Target, the YbjN domain-containing protein from Corynebacterium: MSDYTSDHSNHTGELTTSVPDGVLQPLSRHRVMAALETLGYAYTVDRDRRVSGDWGTATFGFDISGPDECFFSVRGYWDRYLPAERYADMLEHANNWNNGHYMPMAAVVSDPDGDLHFVTDYAVDYGYGATDEQICRHIERALSPAGTFFEELDDLFPDSVHL

Starting minibinder: MLKRAIQDFKQLISAADRNDLEFVERHARRYMADAIDILEALRYDEDAKEDLEELKDLIREFKIKWKEKKAEREARQ

Predicted structure:
């Protein structure tokens, strides 16, 4: 970085210091695991599975997907479920969350019995690669608000059933 | 991925049958989360249809069995 960029503004000086300064590299499971370790988060993985971990009342998955393996997704899954007749109430709650929060997206999914689960998702396309700091930031931005979403659900839906 | 989810739920059912409740409590959340994603991702995949139906049947069987085991434990309390 040369002298002229350190002074200006134009956008550069302090703005530059607030962006990741690492190298853009392709996503990989190993880099996701390293980011989790840097953040101090426990996780599990095996050869054929996604990286995952439990936080409070939710399980989270950390997935790389897409034909070029450029999409990184952090998905959360509530540890409880509700019967099918609660669909309208659950959908209203997820829609209210989505109207008030840029991320993560909340949704209601059904299992084969027709029982309903809340899930969250925060996915980004890293078509030109990601720095290690970007991966860490993605994980933090996904987990903190999703944790808030899930932690209040037991009080909001006290009739829910633990899996 | 799909074949692993099928084996996961066979393992959960087998563990419930032998009263290995700690195994079920330790693994059911993660196995269910994986299965939800697989069912969603392969919903319209005609080549996976038979295996998807097997996974769905195993999930239904596990949930019934696990509900029964939880009720039995509650009754002994």
């Amino acid at each position: 970085m040369s002298d002229y960029t350190s002074d200006h503004s134009n956008h550069t000086g302090e703005l530059t210091t607030s962006v990741p300064d690492g190298v853009l590299q392709p996503l990989s499971r190993h880099r996701v695991m390293a980011a989790l370790e840097t953040l101090g988060y426990a996780y599990t993985v095996d050869r054929d599975r996604r990286v995952s971990g439990d936080w409070g009342t939710a399980t989270f998955g950390f997935d790389i997907s897409g034909p070029d393996e450029c999409f990184f997704s952090v998905r959360g899954y509530w540890d409880r479920y509700l019967p099918a007749e609660r669909y309208a109430d659950m959908l209203e709650h997820a829609n209210n969350w989505n109207n008030g929060h840029y991320m993560p997206m909340a949704a209601v999914v059904s299992d084969p019995d027709g029982d309903l689960h809340f899930v969250t998702d925060y996915a980004v396309d890293y078509g030109y690669g990601a720095t290690d700091e970007q991966i860490c930031r993605h994980i933090e931005r996904a987990l903190s608000p999703a944790g808030t979403f899930f932690e209040e659900l037991d009080d909001l839906f006290p009739d829910s059933v633990h899996l | 991925m799909l074949k692993r989810a099928i084996q996961d739920f066979k393992q959960l059912i087998s563990a419930a049958d032998r009263n290995d409740l700690e195994f079920v409590e330790r693994h059911a959340r993660r196995y269910m989360a994986d299965a939800i994603d697989i069912l969603e991702a392969l919903r319209y995949d005609e080549d996976a249809k038979e295996d998807l139906e097997e996974l769905k049947d195993l999930i239904r069987e596990f949930k019934i069995k696990w509900k029964e085991k939880k009720a039995e434990r509650e009754a002994r309390q």

All structures and binding changes here were predicted by a computational model, and none was measured.

## Mutant 1: Arg30→Ala

Swapping Arg30→Ala in the binder's second helix left predicted affinity essentially unchanged. Arginine had sat near the target's like-charged Arg49, whereas alanine only grazed target Thr59. Removing that possible repulsion brought no clear benefit, and Arg30 stayed.

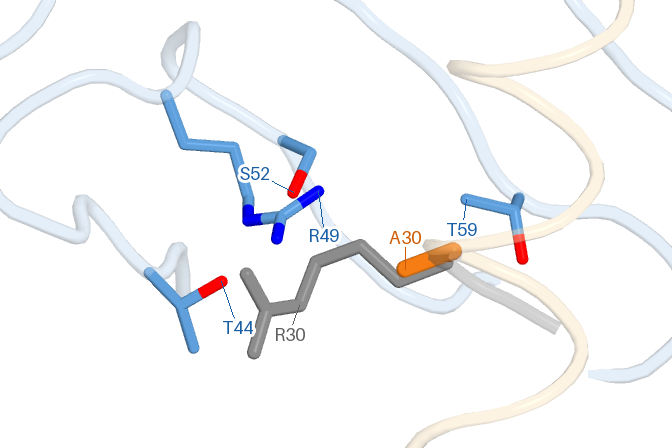
Arg30→Ala near target Thr44, Arg49, Ser52 and Thr59, with the old side chain gray, the new one orange and target residues blue. The close-ups each come from a single predicted structure, whose polar contacts are dashed; the text counts only contacts that most of the models share.

## Mutant 2: Gln11→Glu

With Gln11→Glu in the first helix, predicted affinity increased. Glutamine had made no steady contact, but the similarly sized, negatively charged glutamate formed a salt bridge with Arg47 in a target loop, a plausible source of the gain. Nearby, binder Arg4 and Asp8 lost their salt bridges to target Asp48 and Arg49, respectively. This mutant became the parent sequence.

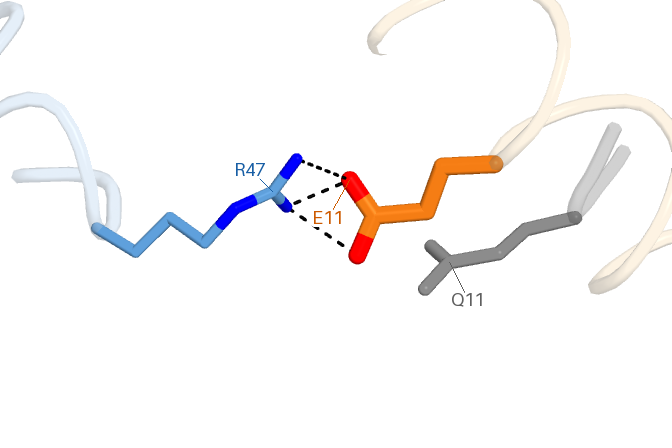
Gln11→Glu beside target Arg47.

## Mutant 3: Arg60→His

Arg60→His, in the third helix, made no real difference to predicted affinity. Arginine had packed against target Pro112, hydrogen-bonded to its backbone and formed a salt bridge with target Asp113. Histidine instead packed against Asp113 and hydrogen-bonded to it, which apparently sufficed. The swap was not kept.

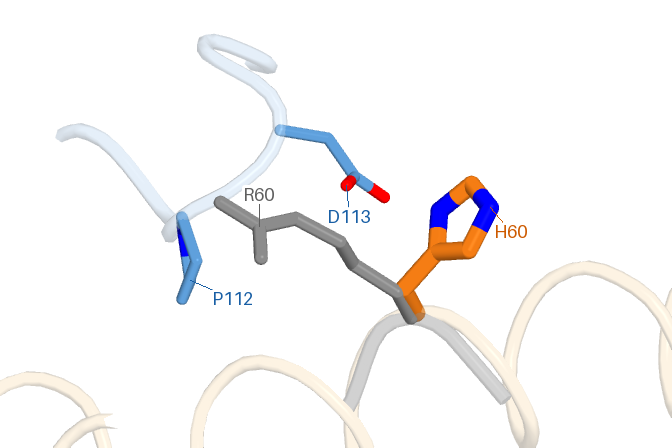
Arg60→His with target Pro112 and Asp113.

## Mutant 4: Ile36→Val

The Ile36→Val mutant was expected to be a weaker binder. From the second helix, isoleucine had packed against Val109, Asp111 and His117 on the target's strands. Valine, one carbon smaller, kept Val109 and Asp111 and touched Tyr77, but lost His117. It probably filled this patch less completely, and Ile36 was retained.

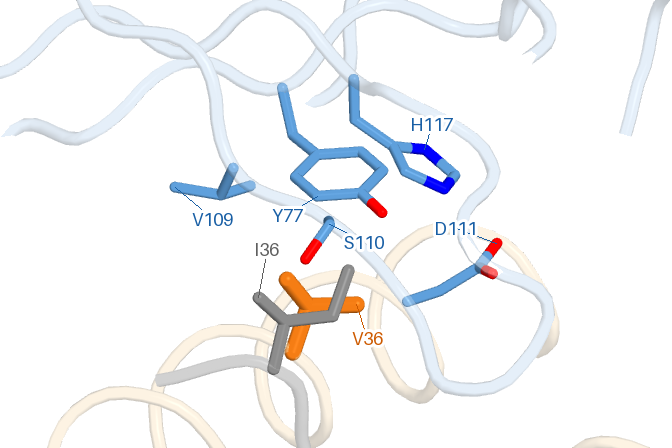
Ile36→Val among target Tyr77, Val109, Ser110, Asp111 and His117.

## Mutant 5: Lys56→Arg

Lys56→Arg in the third helix increased predicted affinity. Both side chains packed against target Pro112, so the local contacts did not explain the gain. The binder did shift its pose, however: its Arg30 gained a salt bridge with target Asp46, its Arg29 a hydrogen bond to the Gly56 backbone, and its Met32 packing against Asp111. The benefit may have come from this repositioning. Arg56 joined Glu11 in the parent sequence.

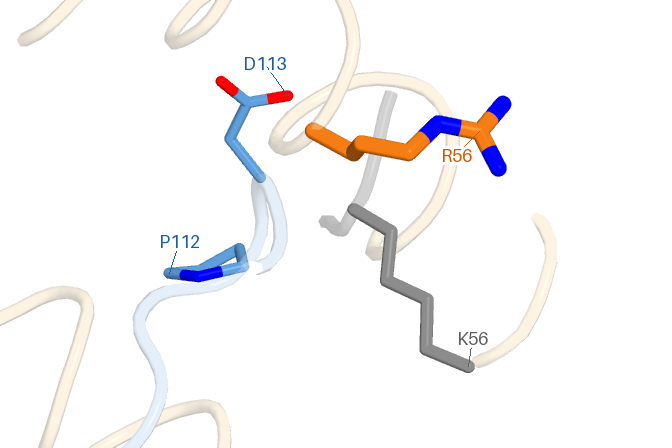
Lys56→Arg near target Pro112 and Asp113.

## Mutant 6: Lys49→Arg

After Lys49→Arg, also in the third helix, predicted affinity held level. Neither side chain made steady contact with the target, and the positive charge was conserved. The parent sequence kept lysine.

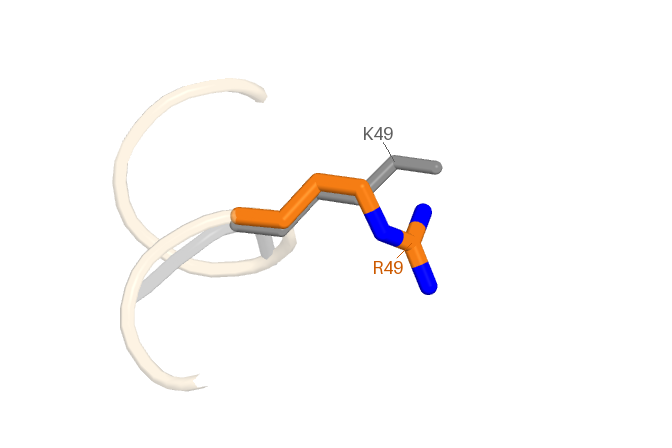
Lys49→Arg, with no target residue close enough to be drawn.

## Mutant 7: Arg4→Thr

Arg4→Thr in the first helix was expected to bind about as well as the parent sequence. Arginine had packed against target Asp48 while lying near the like-charged Arg47, and threonine merely brushed target Arg49. Lost packing and relieved repulsion may have cancelled, or both may have been minor. Arg4 stayed.

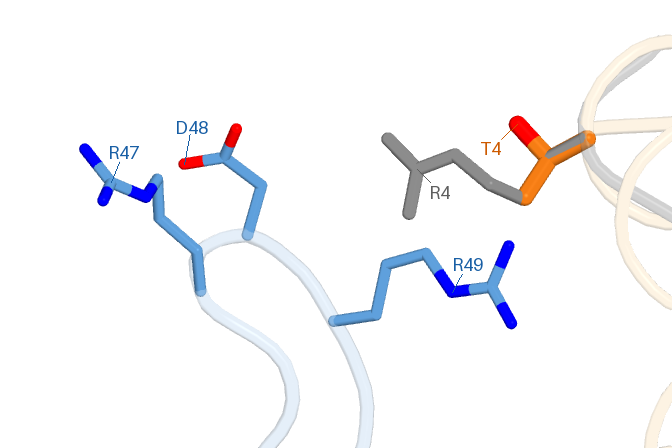
Arg4→Thr beside target Arg47, Asp48 and Arg49.

## Mutant 8: Arg56→Ala

For Arg56→Ala, predicted affinity decreased. Alanine still packed against target Pro112, while farther along the helix, binder Trp66 lost its packing against target Leu163. Since lysine, arginine and alanine all reached Pro112, that contact alone could not account for their differences. Arginine may have seated the helix more favorably, and it was retained.

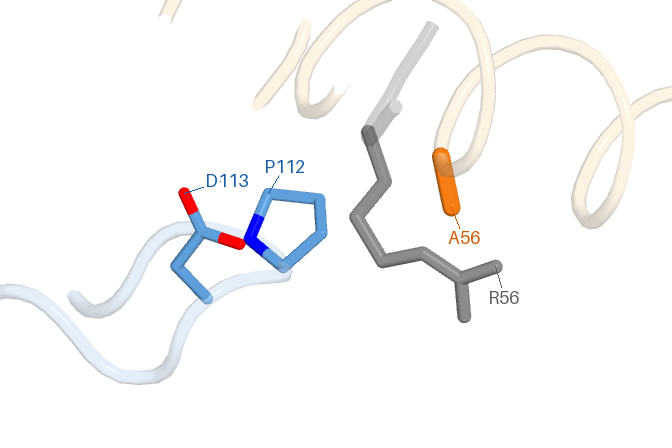
Arg56→Ala near target Pro112 and Asp113.

## Mutant 9: Met1→Gly

Met1→Gly, at the binder's N-terminus, had no appreciable effect on predicted affinity. Neither residue touched the target steadily. Contacts appeared elsewhere, including a salt bridge from binder Asp8 to target Arg47, but brought no net gain, and the swap was dropped.

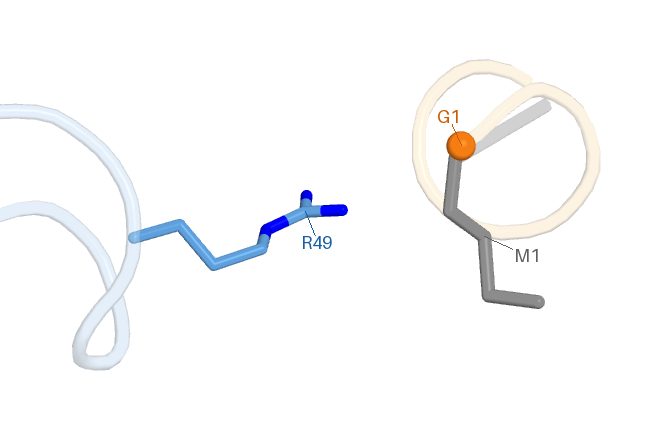
Met1→Gly with target Arg49.

## Mutant 10: Lys70→Arg

With Lys70→Arg late in the third helix, predicted affinity stayed about the same. Lysine had hydrogen-bonded to the backbone of His162, near the target's C-terminus, and arginine packed against that residue instead. The exchange seemed even, so Lys70 remained.

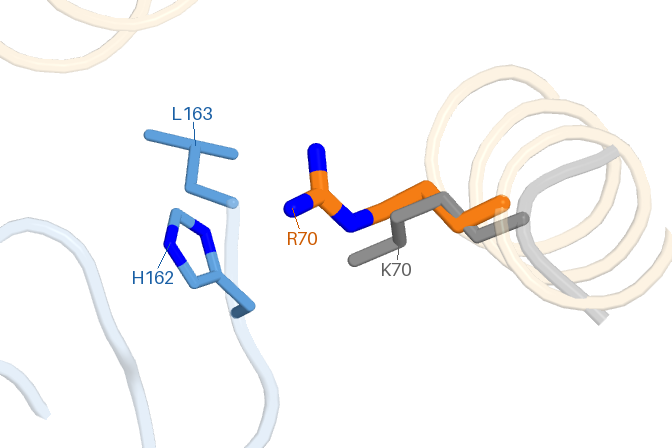
Lys70→Arg beside target His162 and Leu163.

## Mutant 11: Asp34→Gly

Asp34→Gly in the second helix left predicted affinity steady. Aspartate had formed a salt bridge with target Arg50 but also lay near the negative Asp46, while glycine hardly reached Arg50. An attraction and a repulsion disappeared together, which may explain the tolerance. The swap was not carried forward.

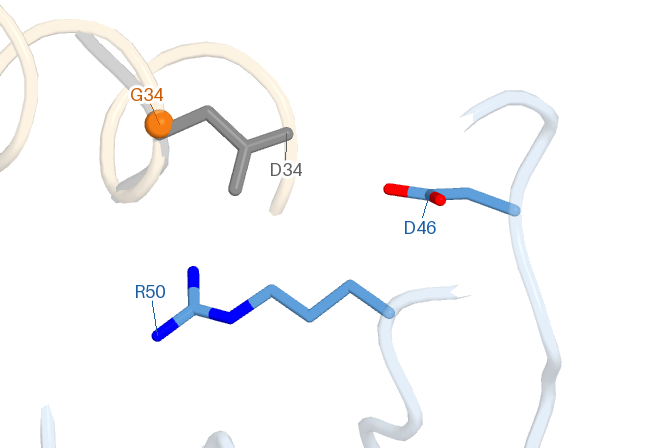
Asp34→Gly near target Asp46 and Arg50.

## Mutant 12: Ala35→Ser

The Ala35→Ser mutant was expected to be neither a stronger nor a weaker binder. Both small side chains packed against target Pro112 from the second helix, and serine's hydroxyl found no new partner there. Alanine was kept.

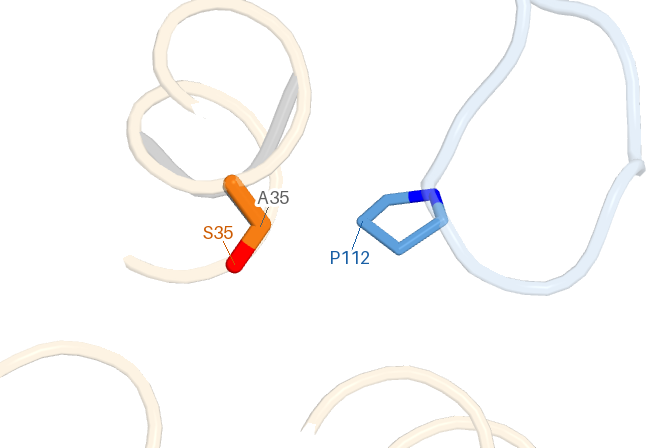
Ala35→Ser against target Pro112.

## Mutant 13: Asp37→Glu

Asp37→Glu, in the second helix, did not noticeably move predicted affinity. Aspartate had formed salt bridges with target Arg50 and Arg75 and hydrogen-bonded to Tyr77. The longer glutamate kept Arg75 and Tyr77, losing both the Arg50 bridge and an unfavorable proximity to target Asp63. Either acid seemed to suit this site, and Asp37 stayed.

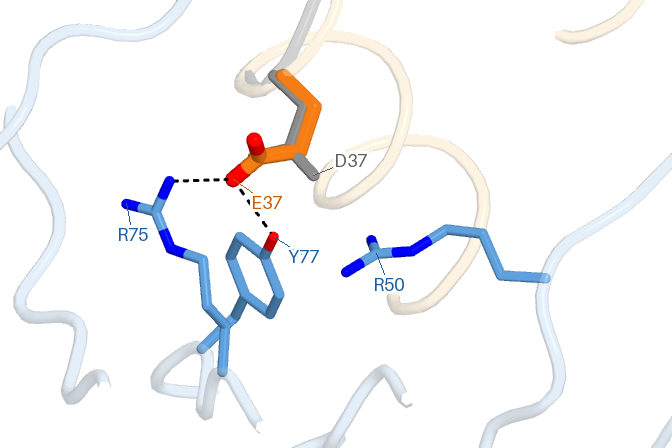
Asp37→Glu with target Arg50, Arg75 and Tyr77.

## Mutant 14: Ala35→Tyr

Ala35→Tyr decreased predicted affinity. Tyrosine lost alanine's packing against target Pro112 and only skimmed target Asp48. Despite some new contacts elsewhere, the salt bridges from binder Arg30 to target Asp46 and from binder Asp37 to target Arg50 disappeared, as did binder Leu39's packing on Ser110. As serine had been tolerated, the ring was probably too bulky. The swap was discarded.

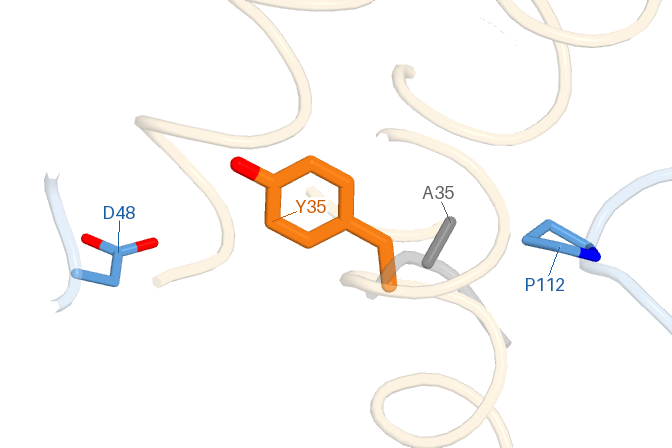
Ala35→Tyr with target Asp48 and Pro112.

## Mutant 15: Arg60→His

Arg60→His, now in the parent sequence containing Arg56, again left predicted affinity about level. Histidine preserved the packing against target Asp113 and replaced the salt bridge with a hydrogen bond. A full positive charge appeared unnecessary here, though Arg60 stayed.

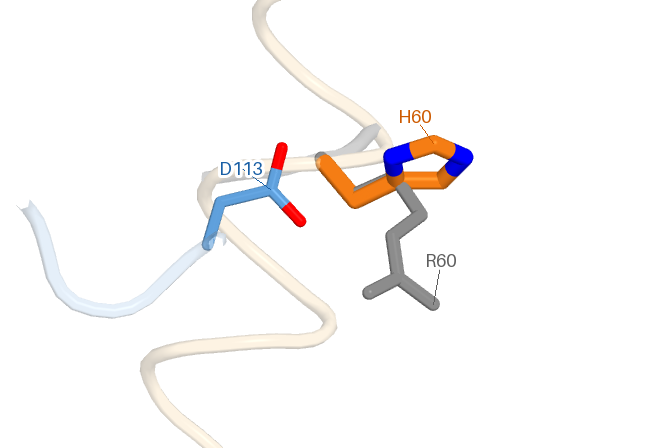
Arg60→His beside target Asp113.

## Mutant 16: Arg29→Gly

Arg29→Gly in the second helix was expected to make a weaker binder. Arginine had hydrogen-bonded to the backbone of target Gly56 and packed against Asp79, both in loops. Glycine made only glancing contact with target Tyr77 and Leu163. Losing that reach was the likely cost, although glycine can also loosen a helix. Arg29 was retained.

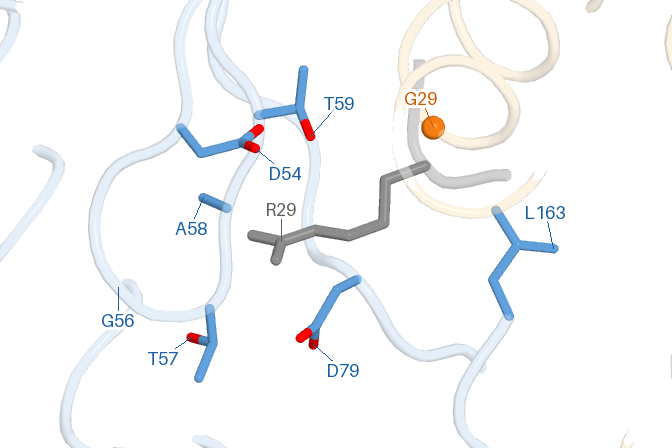
Arg29→Gly near target Gly56, Asp79, Leu163 and neighboring residues.

## Mutant 17: Arg4→Met

With Arg4→Met, predicted affinity was effectively unchanged. Methionine packed against target Arg49, replacing arginine's contact with Asp48 and removing the positive charge near Arg47. Together with the threonine result, this suggested a permissive position. The parent sequence stood.

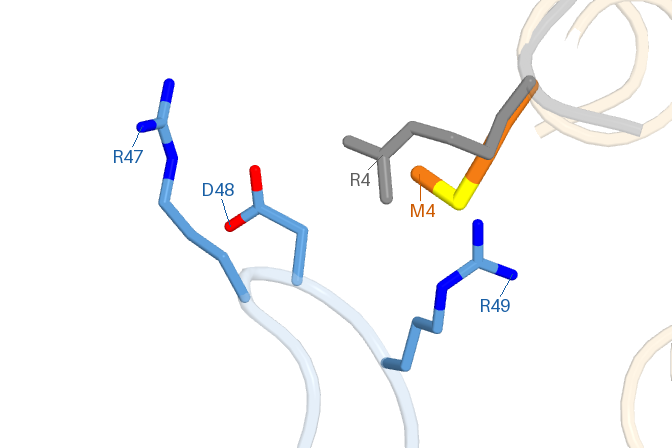
Arg4→Met beside target Arg47, Asp48 and Arg49.

## Mutant 18: Arg60→Lys

The Arg60→Lys mutant was expected to bind much like the parent sequence. Lysine, also long and positive, reproduced both the packing and the salt bridge with target Asp113. It was not adopted.

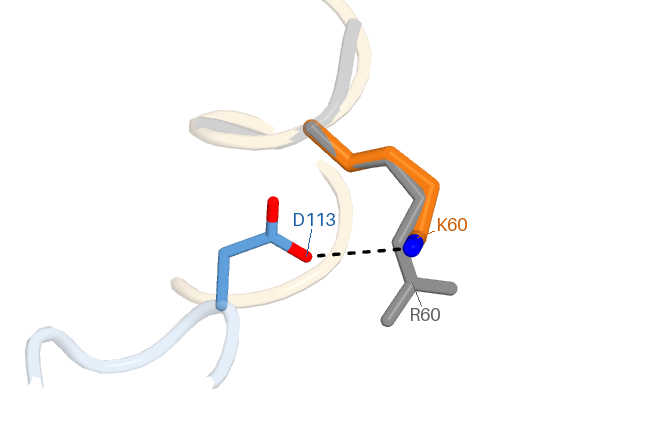
Arg60→Lys beside target Asp113.

## Mutant 19: Arg30→Lys

Arg30→Lys produced no clear change in predicted affinity. Lysine maintained the salt bridge with target Asp46 and added packing against Asp46 and Ser52. The conserved charge pairing may have mattered more than the extra packing, and Arg30 stayed.

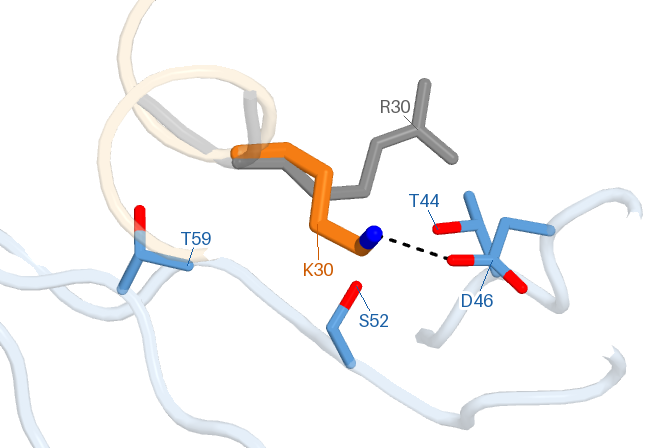
Arg30→Lys among target Thr44, Asp46, Ser52 and Thr59.

## The resulting design

The best design carried Gln11→Glu/Lys56→Arg. It had a confidently modelled interface and was expected to be a far stronger binder than the starting sequence.

Its sequence: MLKRAIQDFKELISAADRNDLEFVERHARRYMADAIDILEALRYDEDAKEDLEELRDLIREFKIKWKEKKAEREARQ

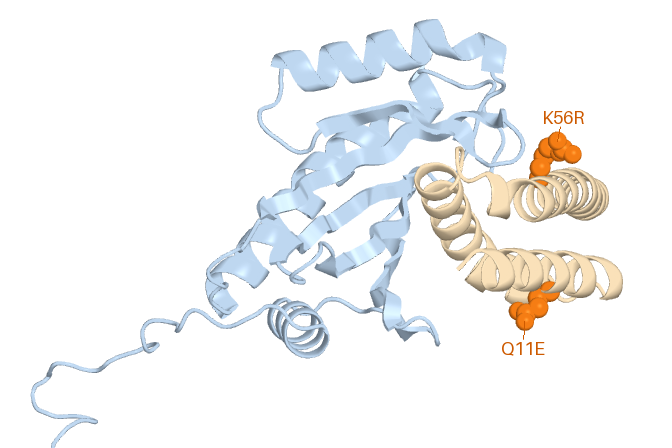
The whole final complex, with the target pale blue, the binder pale orange and the side chains that differ from the start as orange spheres.

## What the predictions favored

The binder's second and third helices carried most of the interface. The predictions favored isoleucine over valine at binder position 36, against target Val109 and His117, and a small residue at 35, beside Pro112. Binder Leu39, Leu55 and Ile59 also packed on that proline, but were never varied. Arginine was preferred at 29, where it reached the target's Gly56 backbone, and at 56, where it may have influenced the pose. Glutamate was favored at 11, although its salt bridge to target Arg47 was not among the final model's steady contacts.

Complementary charges surrounded this packing. Binder Asp37 and Glu40 met target Arg75, while binder Lys63 met Asp111, Asp113 and Asp115. Of these binder positions only 37 was varied, and it accepted either acid. Position 60 accepted arginine, lysine or histidine opposite target Asp113, and the swaps tried at 1, 4, 30, 34, 49 and 70 made little difference.

The predictions argued against a bulky ring at binder position 35, and against shrinking Ile36, Arg29 or Arg56.